# Mutating a minibinder against an ERAP1-like C-terminal domain-containing protein

The target is an ERAP1-like C-terminal domain-containing protein from Arthropoda.

Target sequence: MKRVLEFAMSDEVRSQDTVFVIISVAMTKVGRELAWNFLQENWQVLMERYQGGFLIARLVKSTTENFASEERAQELEAFFKEHPSPGTERTVQQSVETIRLNAEWLARDKDDIRAYLQSVCN

Starting binder sequence: SSSSRAALAARLRRKLRRYLRDIRRRRRRALRDSGSSEDERQRDRLLGLNAQMSEDLIDDVVDEVIAELASQ

Co-folded model of the target and the binder:
């Protein structure tokens, strides 16, 4: 998946399609952390390329919102406080809120779901 | 066998998806019946909407249960 992300930044891929490739990696369980790390490592280039449009906000939302821990929520806040980008502040806030909701859902339901599934196996 | 485990995993995923729909519906009804605020109801709707997180959780729990059964 890292090679796919590097290819997405190359001249072989249209600027709009680059965002789509990164988002597609972020939608997978195994690619999610890779895509977030890639965004952080390449943030200057991505911001310069897409600033002032909806693509940078969509990129931020889609690479971050599917995490599910307080640690990740705090990591997101810290990164974008240090690397502010006009037009993404609300998107970052919404992603932090979504990550915290995901963490709450996981904490509430995981054990109940496991117990249910164990019961139907008997 | 790996074929037998795949069939079991598919069955467990289907049962779990149905269960998740059922508990989400029951919680939504209970929240309405309790006189909850609109903010509380909106939060509950948001908790159920992350389709990718739901599939990740389903996969994790199914794999854990199958591993437990295989160790017996």
């Amino acid at each position: 998946m890292k090679r796919v992300l590097e290819f997405a930044m190359s001249d072989e891929v249209r600027s709009q399609d680059t965002v789509f490739v990164i988002i597609s990696v972020a939608m997978t369980k195994v690619g999610r952390e890779l895509a977030w790390n890639f965004l952080q490592e390449n943030w200057q280039v991505l911001m310069e390329r897409y600033q002032g449009g909806f693509l940078i906000a969509r990129l931020v939302k889609s690479t971050t919102e599917n995490f599910a821990s307080e640690e990740r929520a705090q990591e997101l806040e810290a990164f974008f406080k240090e690397h502010p980008s006009p037009g993404t502040e609300r998107t970052v806030q919404q992603s932090v809120e979504t990550i915290r909701l995901n963490a709450e859902w996981l904490a509430r339901d995981k054990d109940d779901i496991r117990a249910y599934l164990q019961s139907v196996c008997n | 066998s790996s074929s037998s485990r795949a069939a079991l995993a598919a069955r467990l995923r289907r049962k779990l998806r149905r269960y998740l729909r059922d508990i989400r519906r029951r919680r939504r009804r209970a929240l309405r019946d309790s006189g909850s605020s609109e903010d509380e109801r909106q939060r509950d709707r948001l908790l159920g909407l992350n389709a990718q997180m739901s599939e990740d959780l389903i996969d994790d729990v199914v794999d854990e249960v199958i591993a437990e059964l295989a160790s017996q």

All structures and binding effects described here are computed predictions, not experimental measurements.

## Round 1: N50Y

The N50Y variant shows far poorer predicted binding than the starting binder. N50, in a binder loop, hydrogen-bonds to target N66 and N102. With tyrosine there, the binder cannot be placed reliably on the target. A large ring probably cannot stand in for a small amide at this polar site. The starting binder remains the working design, the one on which the next mutation is made.

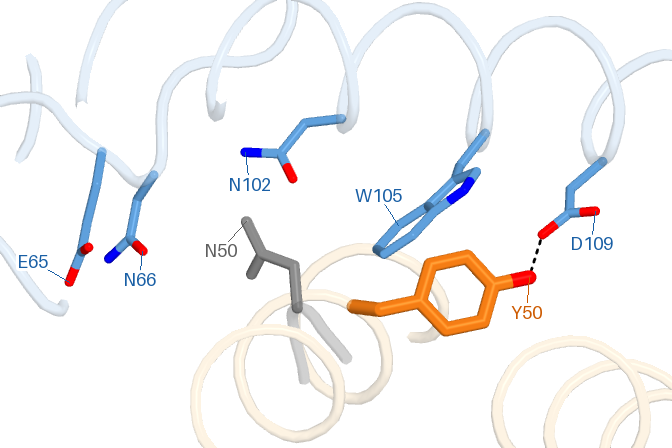
N50Y, with the old side chain in gray, the new one in orange, and target E65, N66, N102, W105 and D109 in blue. The close-ups each come from a single predicted structure, whose polar contacts are dashed; a bond that most other predictions lack is treated as absent in the text.

## Round 2: R27Y

The R27Y variant is predicted to be a weaker binder than the working design. R27, in binder helix 1, forms a salt bridge with target D109 and lies against target R108, despite sharing its positive charge. The variant's binding geometry is uncertain, but losing the salt bridge plausibly costs more than relieving the repulsion gains. R27 stays.

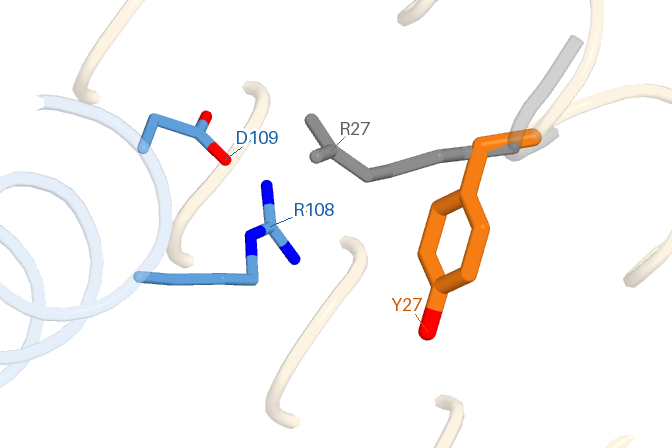
R27Y, with the variant superimposed on the earlier pose, beside target R108 and D109.

## Round 3: D44N

With D44N in place, the target is predicted to be engaged about as well as by the working design. D44, in binder helix 2, only grazes target R108, and the neutral asparagine has no consistent partner.

The binder also shifts. Its K15 meets target Y116, its L57 trades target L106 for N102, and its D60 pairs with target R32. Meanwhile, binder N50 and D56 lose their links to target N66 and K29, respectively. These changes may roughly cancel, and the mutation is not kept.

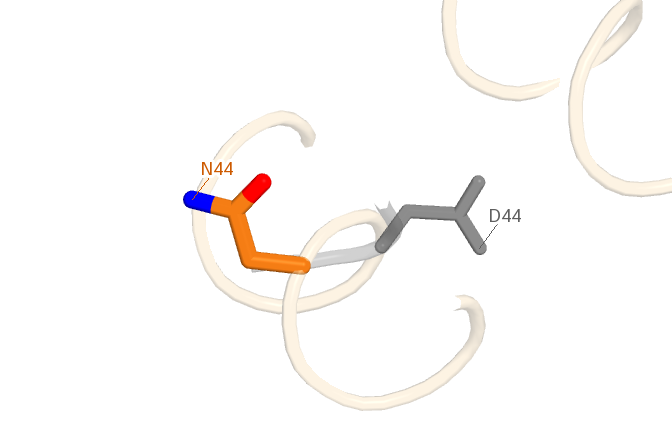
D44N, with the old binder superimposed on the new pose and no target residue near enough to draw.

## Round 4: R27L + M53L + E68R

Predicted affinity after R27L + M53L + E68R stands far below that of the working design. Leucine cannot preserve binder R27's salt bridge to target D109. In binder helix 3, the flexible M53 rests on target N66 and A68, and E68 hydrogen-bonds to target Q118; the former becomes branched and the latter reverses its charge. No dependable complex emerges, and the loss cannot be assigned to any one mutation. All are discarded.

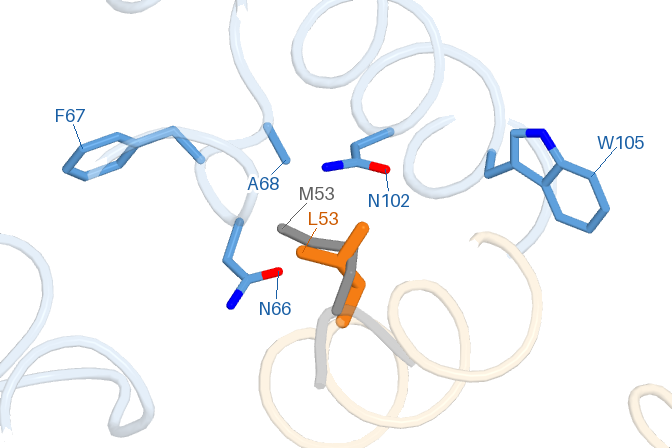
M53L, shown with target N66, F67, A68, N102 and W105.

## Round 5: L57P

The L57P variant shows much poorer computed binding than the working design. L57, in binder helix 3, nestles among target W105, L106, K110 and I113. Proline lacks both leucine's reach and the backbone NH that a helix uses for hydrogen bonding. It probably damages packing and helix together, although the variant gives no trustworthy complex to inspect. L57 stays.

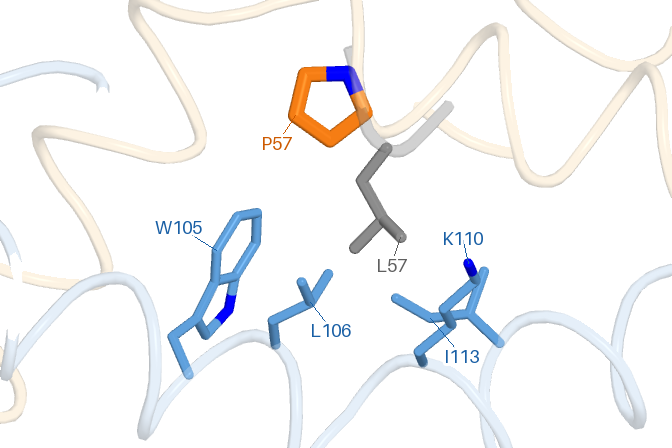
L57P, with the variant overlaid on the earlier pose, among target W105, L106, K110 and I113.

## Round 6: R43A

The R43A variant is expected to be a weaker binder than the working design. R43, in binder helix 2, lies against target L101 and forms a salt bridge with target E104. The variant's placement is unclear, but a methyl group is unlikely to replace either arginine's long chain or its charged tip. R43 is retained.

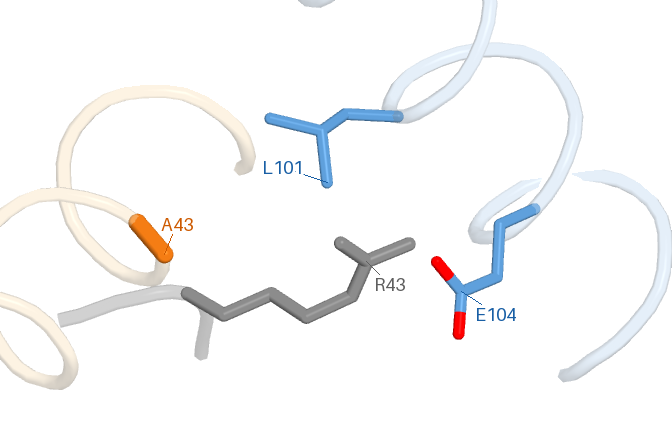
R43A, next to target L101 and E104.

## Round 7: V65D

With V65D in place, modelled engagement of the target is far worse than for the working design. V65, in binder helix 3, makes a nonpolar contact with target L117, whereas the aspartate variant has no well-defined position on the target. A likely cause is the cost of drawing a short, charged side chain out of water and against a leucine. Aspartate is also a poor helix former. The mutation is dropped.

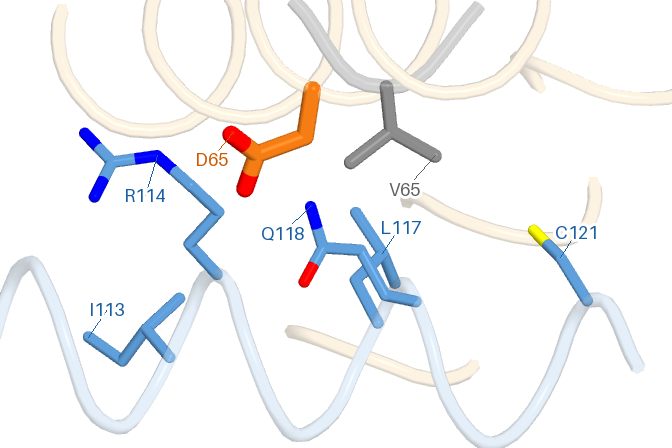
V65D, with the variant overlaid on the earlier pose, near target I113, R114, L117, Q118 and C121.

## Round 8: R45H

Computed affinity after R45H stands above that of the working design. Neither arginine nor histidine at this position in binder helix 2 touches the target consistently, so direct contacts do not explain the gain.

The binder does settle differently. Its K15 reaches target Y116, its L20 meets target W105, and its D44 forms a salt bridge with target R108. In exchange, binder N50 loses its hydrogen bond to target N66, and binder D56 leaves target K29 and R32. The benefit may come indirectly from this rearrangement. R45H enters the working design.

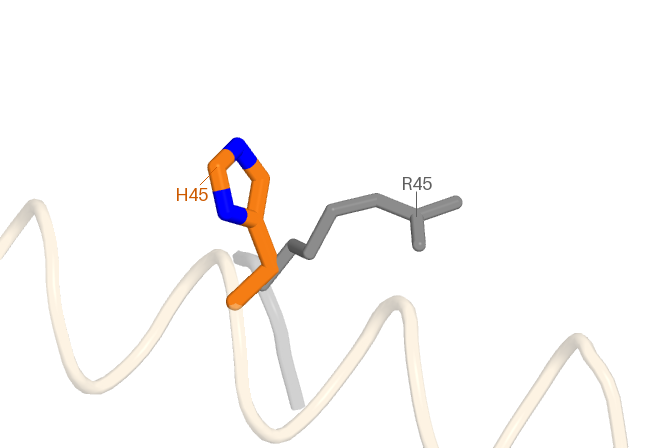
R45H, with the old binder overlaid on the new pose and no target residue close enough to show.

## Round 9: D56E

The D56E variant shows better predicted binding than the working design. In the current pose, D56 of binder helix 3 touches and hydrogen-bonds to target N66. Glutamate gives up the hydrogen bond, but stays against N66 and also reaches target M27. Since the charge is unchanged, the extra methylene presumably helps through reach, or through glutamate's greater preference for helices. The working design now carries R45H + D56E.

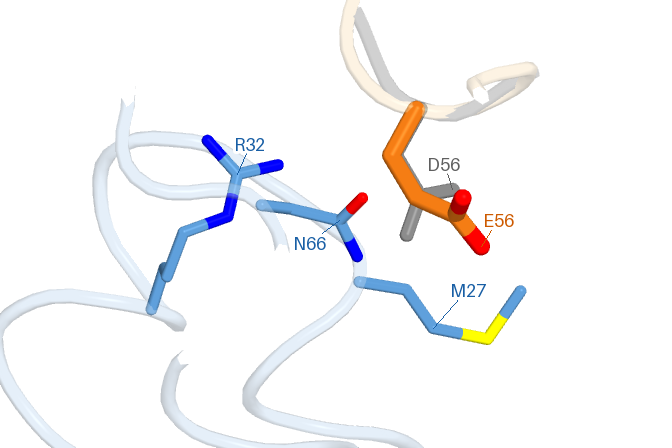
D56E, shown with target M27, R32 and N66.

## Round 10: R27Y

The R27Y variant of this updated binder is predicted to bind more weakly than the working design. Tyrosine loses the salt bridge to target D109 and only brushes target R108. Elsewhere, binder R43 and D44 lose their salt bridges to target E104 and R108, and target W105 exchanges binder L47 for M53. The outcome agrees with round 2 and suggests that R27 helps hold neighboring charge pairs in position. R27 stays.

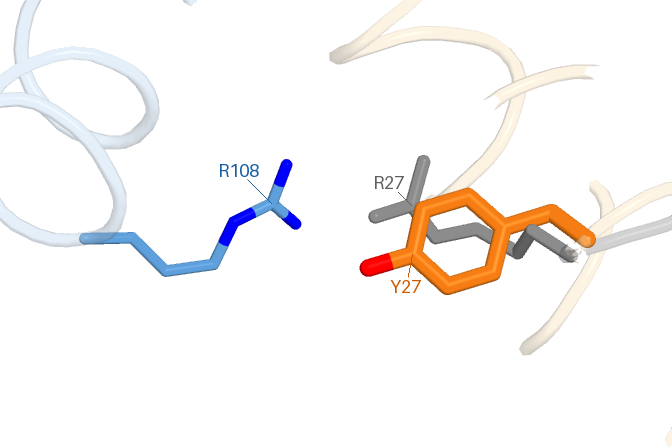
R27Y, with the old binder superimposed on the new pose, beside target R108.

## Round 11: R27Y + L49I + D60E

With R27Y + L49I + D60E in place, the target is expected to be engaged far worse than by the working design. Beforehand, binder R27 pairs with target D109, binder loop residue L49 has no lasting contact, and D60 in binder helix 3 pairs with target R32. The new contacts cannot be determined with confidence. R27Y is unfavorable alone and probably contributes, but the roles of L49I and D60E cannot be separated. None is carried forward.

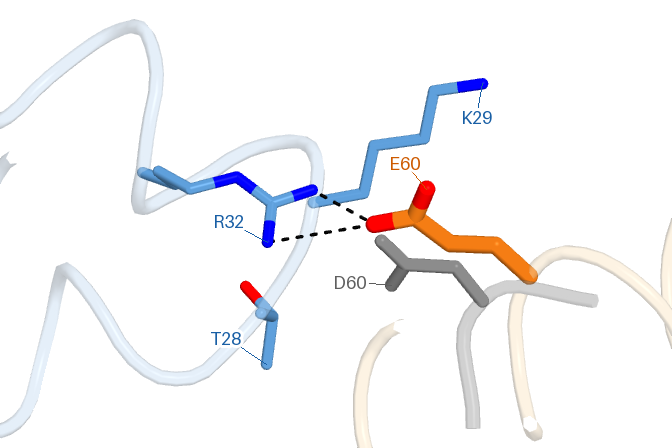
D60E, near target T28, K29 and R32.

## Round 12: N50Y

Modelled affinity after N50Y stands far below that of the working design. Binder N50 now rests on target L101 and hydrogen-bonds to target N102; tyrosine leaves both for target W105. The binder shifts, bringing its M53 onto target W105 and its L69 onto target Q118. However, binder R43 and D44 lose their salt bridges, and binder L47 parts from target E104. The new packing apparently does not repay the lost polar interactions. N50 is retained.

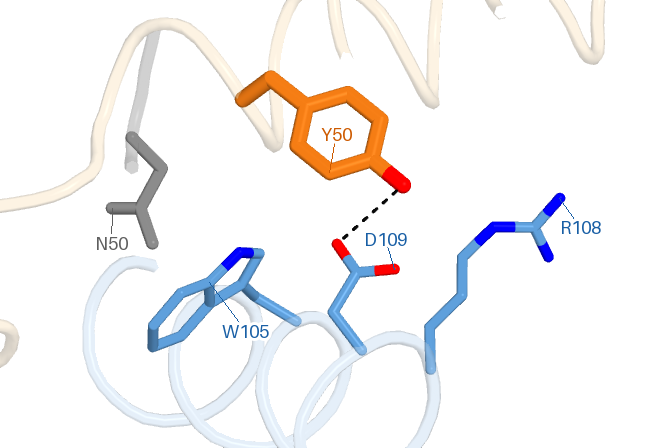
N50Y, with the old binder overlaid on the new pose, alongside target W105, R108 and D109.

## Round 13: V65Q

The V65Q variant shows essentially unchanged predicted binding. In the working design, binder V65 touches target R114 and L117, and glutamine keeps only the L117 contact. Compare aspartate in round 7, bearing in mind that it is made on the starting binder. Polarity itself seems tolerable here, perhaps because glutamine is uncharged, suits a helix and offers methylene groups to the leucine. Without a gain, V65 stays.

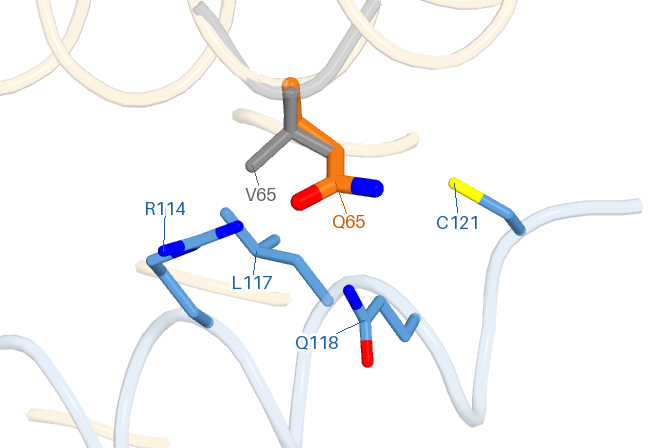
V65Q, shown with target R114, L117, Q118 and C121.

## Round 14: L47Y

The L47Y variant is predicted to be a much weaker binder than the working design. L47, in the binder loop, fits among target L101, E104, W105 and R108. Tyrosine keeps the charged neighbors but loses the hydrophobic L101 and W105. Farther away, binder V61 gains packing against target I113, while binder E56 leaves target N66. The long, flat ring seems a poor match for a site that accommodates leucine, and the mutation is discarded.

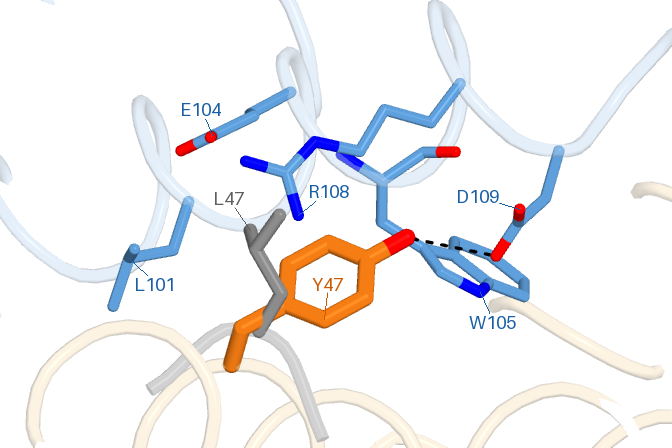
L47Y, among target L101, E104, W105, R108 and D109.

## Round 15: R27W

With R27W in place, computed engagement of the target is far worse than for the working design. Tryptophan still lies against target R108 but cannot form a salt bridge with target D109. As in round 10, binder R43 and D44 lose their salt bridges, and target W105 gains binder M53 while losing L47. Contact with R108 thus appears insufficient, which points to arginine's charge as the valuable feature. R27 stays.

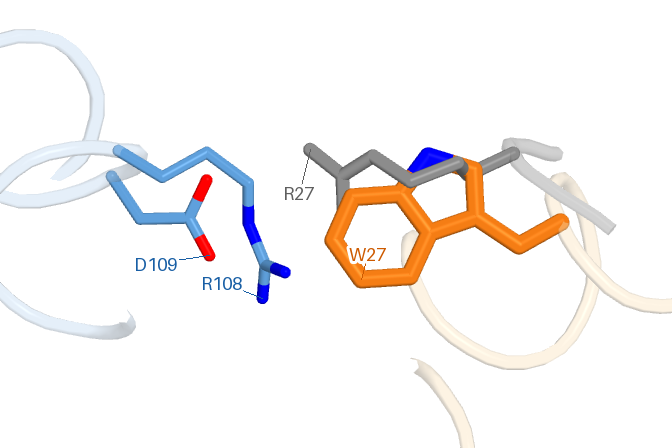
R27W, next to target R108 and D109.

## Round 16: L20Q

Predicted affinity after L20Q stands far below that of the working design. L20, in binder helix 1, contacts target W105 and I113, and so does glutamine, so the contacts alone do not account for the drop. One reasonable inference is that the amide gives up water against these hydrophobic side chains without gaining hydrogen bonds in return. L20 is retained.

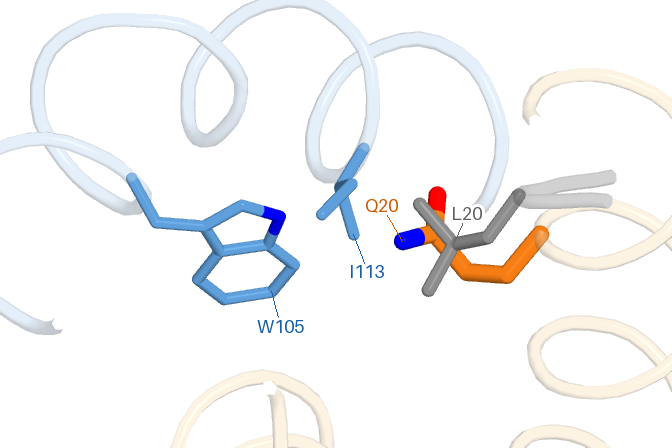
L20Q, beside target W105 and I113.

## Round 17: I23F + N50Y + V65Q

The I23F + N50Y + V65Q variant shows far poorer modelled binding than the working design. Before mutation, I23 in binder helix 1 has no regular partner, binder N50 engages target L101 and N102, and binder V65 meets target R114 and L117. The variant's geometry is too uncertain to interpret. N50Y is the likeliest cause, since it is strongly unfavorable alone while V65Q is about neutral. Little can be concluded about I23F, and the set is dropped.

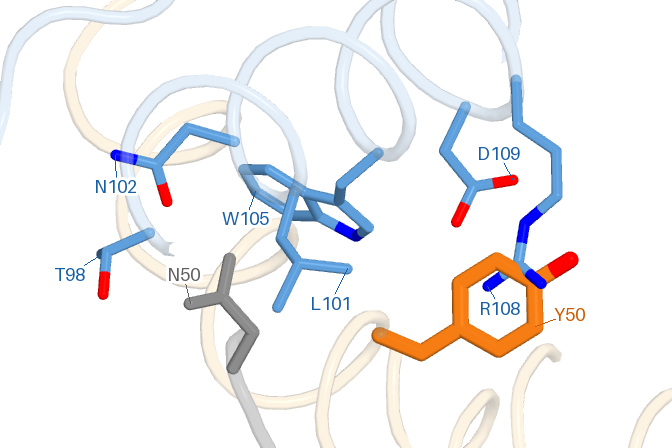
N50Y, with the variant superimposed on the earlier pose, near target T98, L101, N102, W105, R108 and D109.

## Round 18: I23F + S54L + V61L

The I23F + S54L + V61L variant is predicted to be a stronger binder than the working design. Where binder I23 makes no sustained contact, phenylalanine reaches target W105, D109 and I113. In binder helix 3, V61 only skims target L106, I113 and L117, whereas the longer leucine settles against target K110, I113 and R114. Position 54, on the same helix, remains marginal: serine grazes target N66, and leucine grazes target W105.

Elsewhere, binder L12 gains target V120, and binder L49 gains target N102 and W105. Binder L20, L47 and N50 lose packing with target W105, R108 and L101, respectively. Larger nonpolar side chains plausibly fill space around target I113, but no single mutation can be credited. All three join the working design.

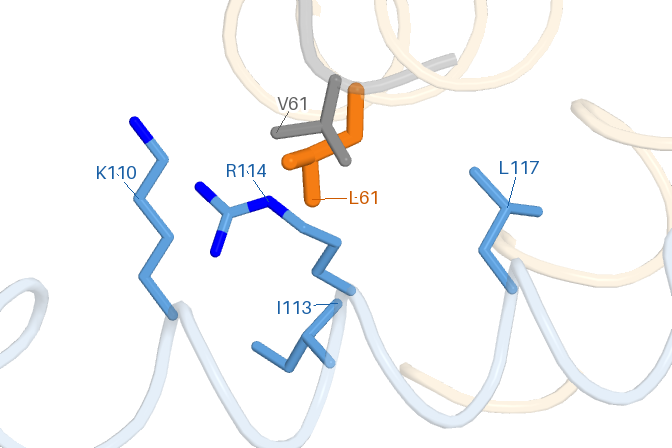
V61L, with the old binder superimposed on the new pose, among target K110, I113, R114 and L117.

## The resulting design

The best design overall carries I23F + R45H + S54L + D56E + V61L. It is predicted to bind far better than the starting binder, and its interface is modelled with confidence.

Final binder sequence: SSSSRAALAARLRRKLRRYLRDFRRRRRRALRDSGSSEDERQRDHLLGLNAQMLEELIDDLVDEVIAELASQ

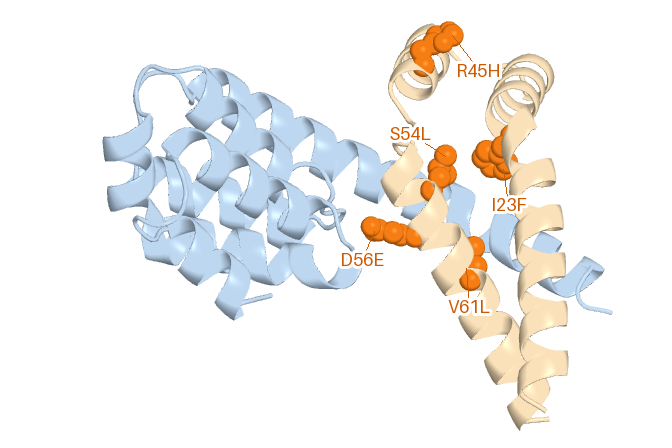
The whole final complex, with the target in pale blue, the binder in pale orange, and side chains that differ from the start as orange spheres.

## What this target wants from a binder

The predictions favor nonpolar coverage of target L101, W105, I113 and L117. Leucines at binder positions 20, 47 and 57 appear central, and F23 and L61 add packing as part of a favorable combination with L54. Binder position 65 accepts valine or glutamine.

They also favor matched polar groups around this surface: binder R27 for target D109 and, in the final complex, D112; binder R43 for target E104; and the small amide of binder N50 near target N66 and N102. Glutamate is preferred to aspartate at binder position 56, where it ends up against target K29 and paired with R32. Histidine is preferred to arginine at binder position 45, apparently for indirect reasons.

The binder substitutions that the predictions argue against are aromatic rings at 27, tyrosine at 47 or 50, alanine at 43, glutamine at 20, proline at 57 and aspartate at 65. Added bulk seems to suit this target where it fills unused space, and to cost predicted affinity where it displaces a salt bridge, a hydrogen bond or a well-fitted leucine.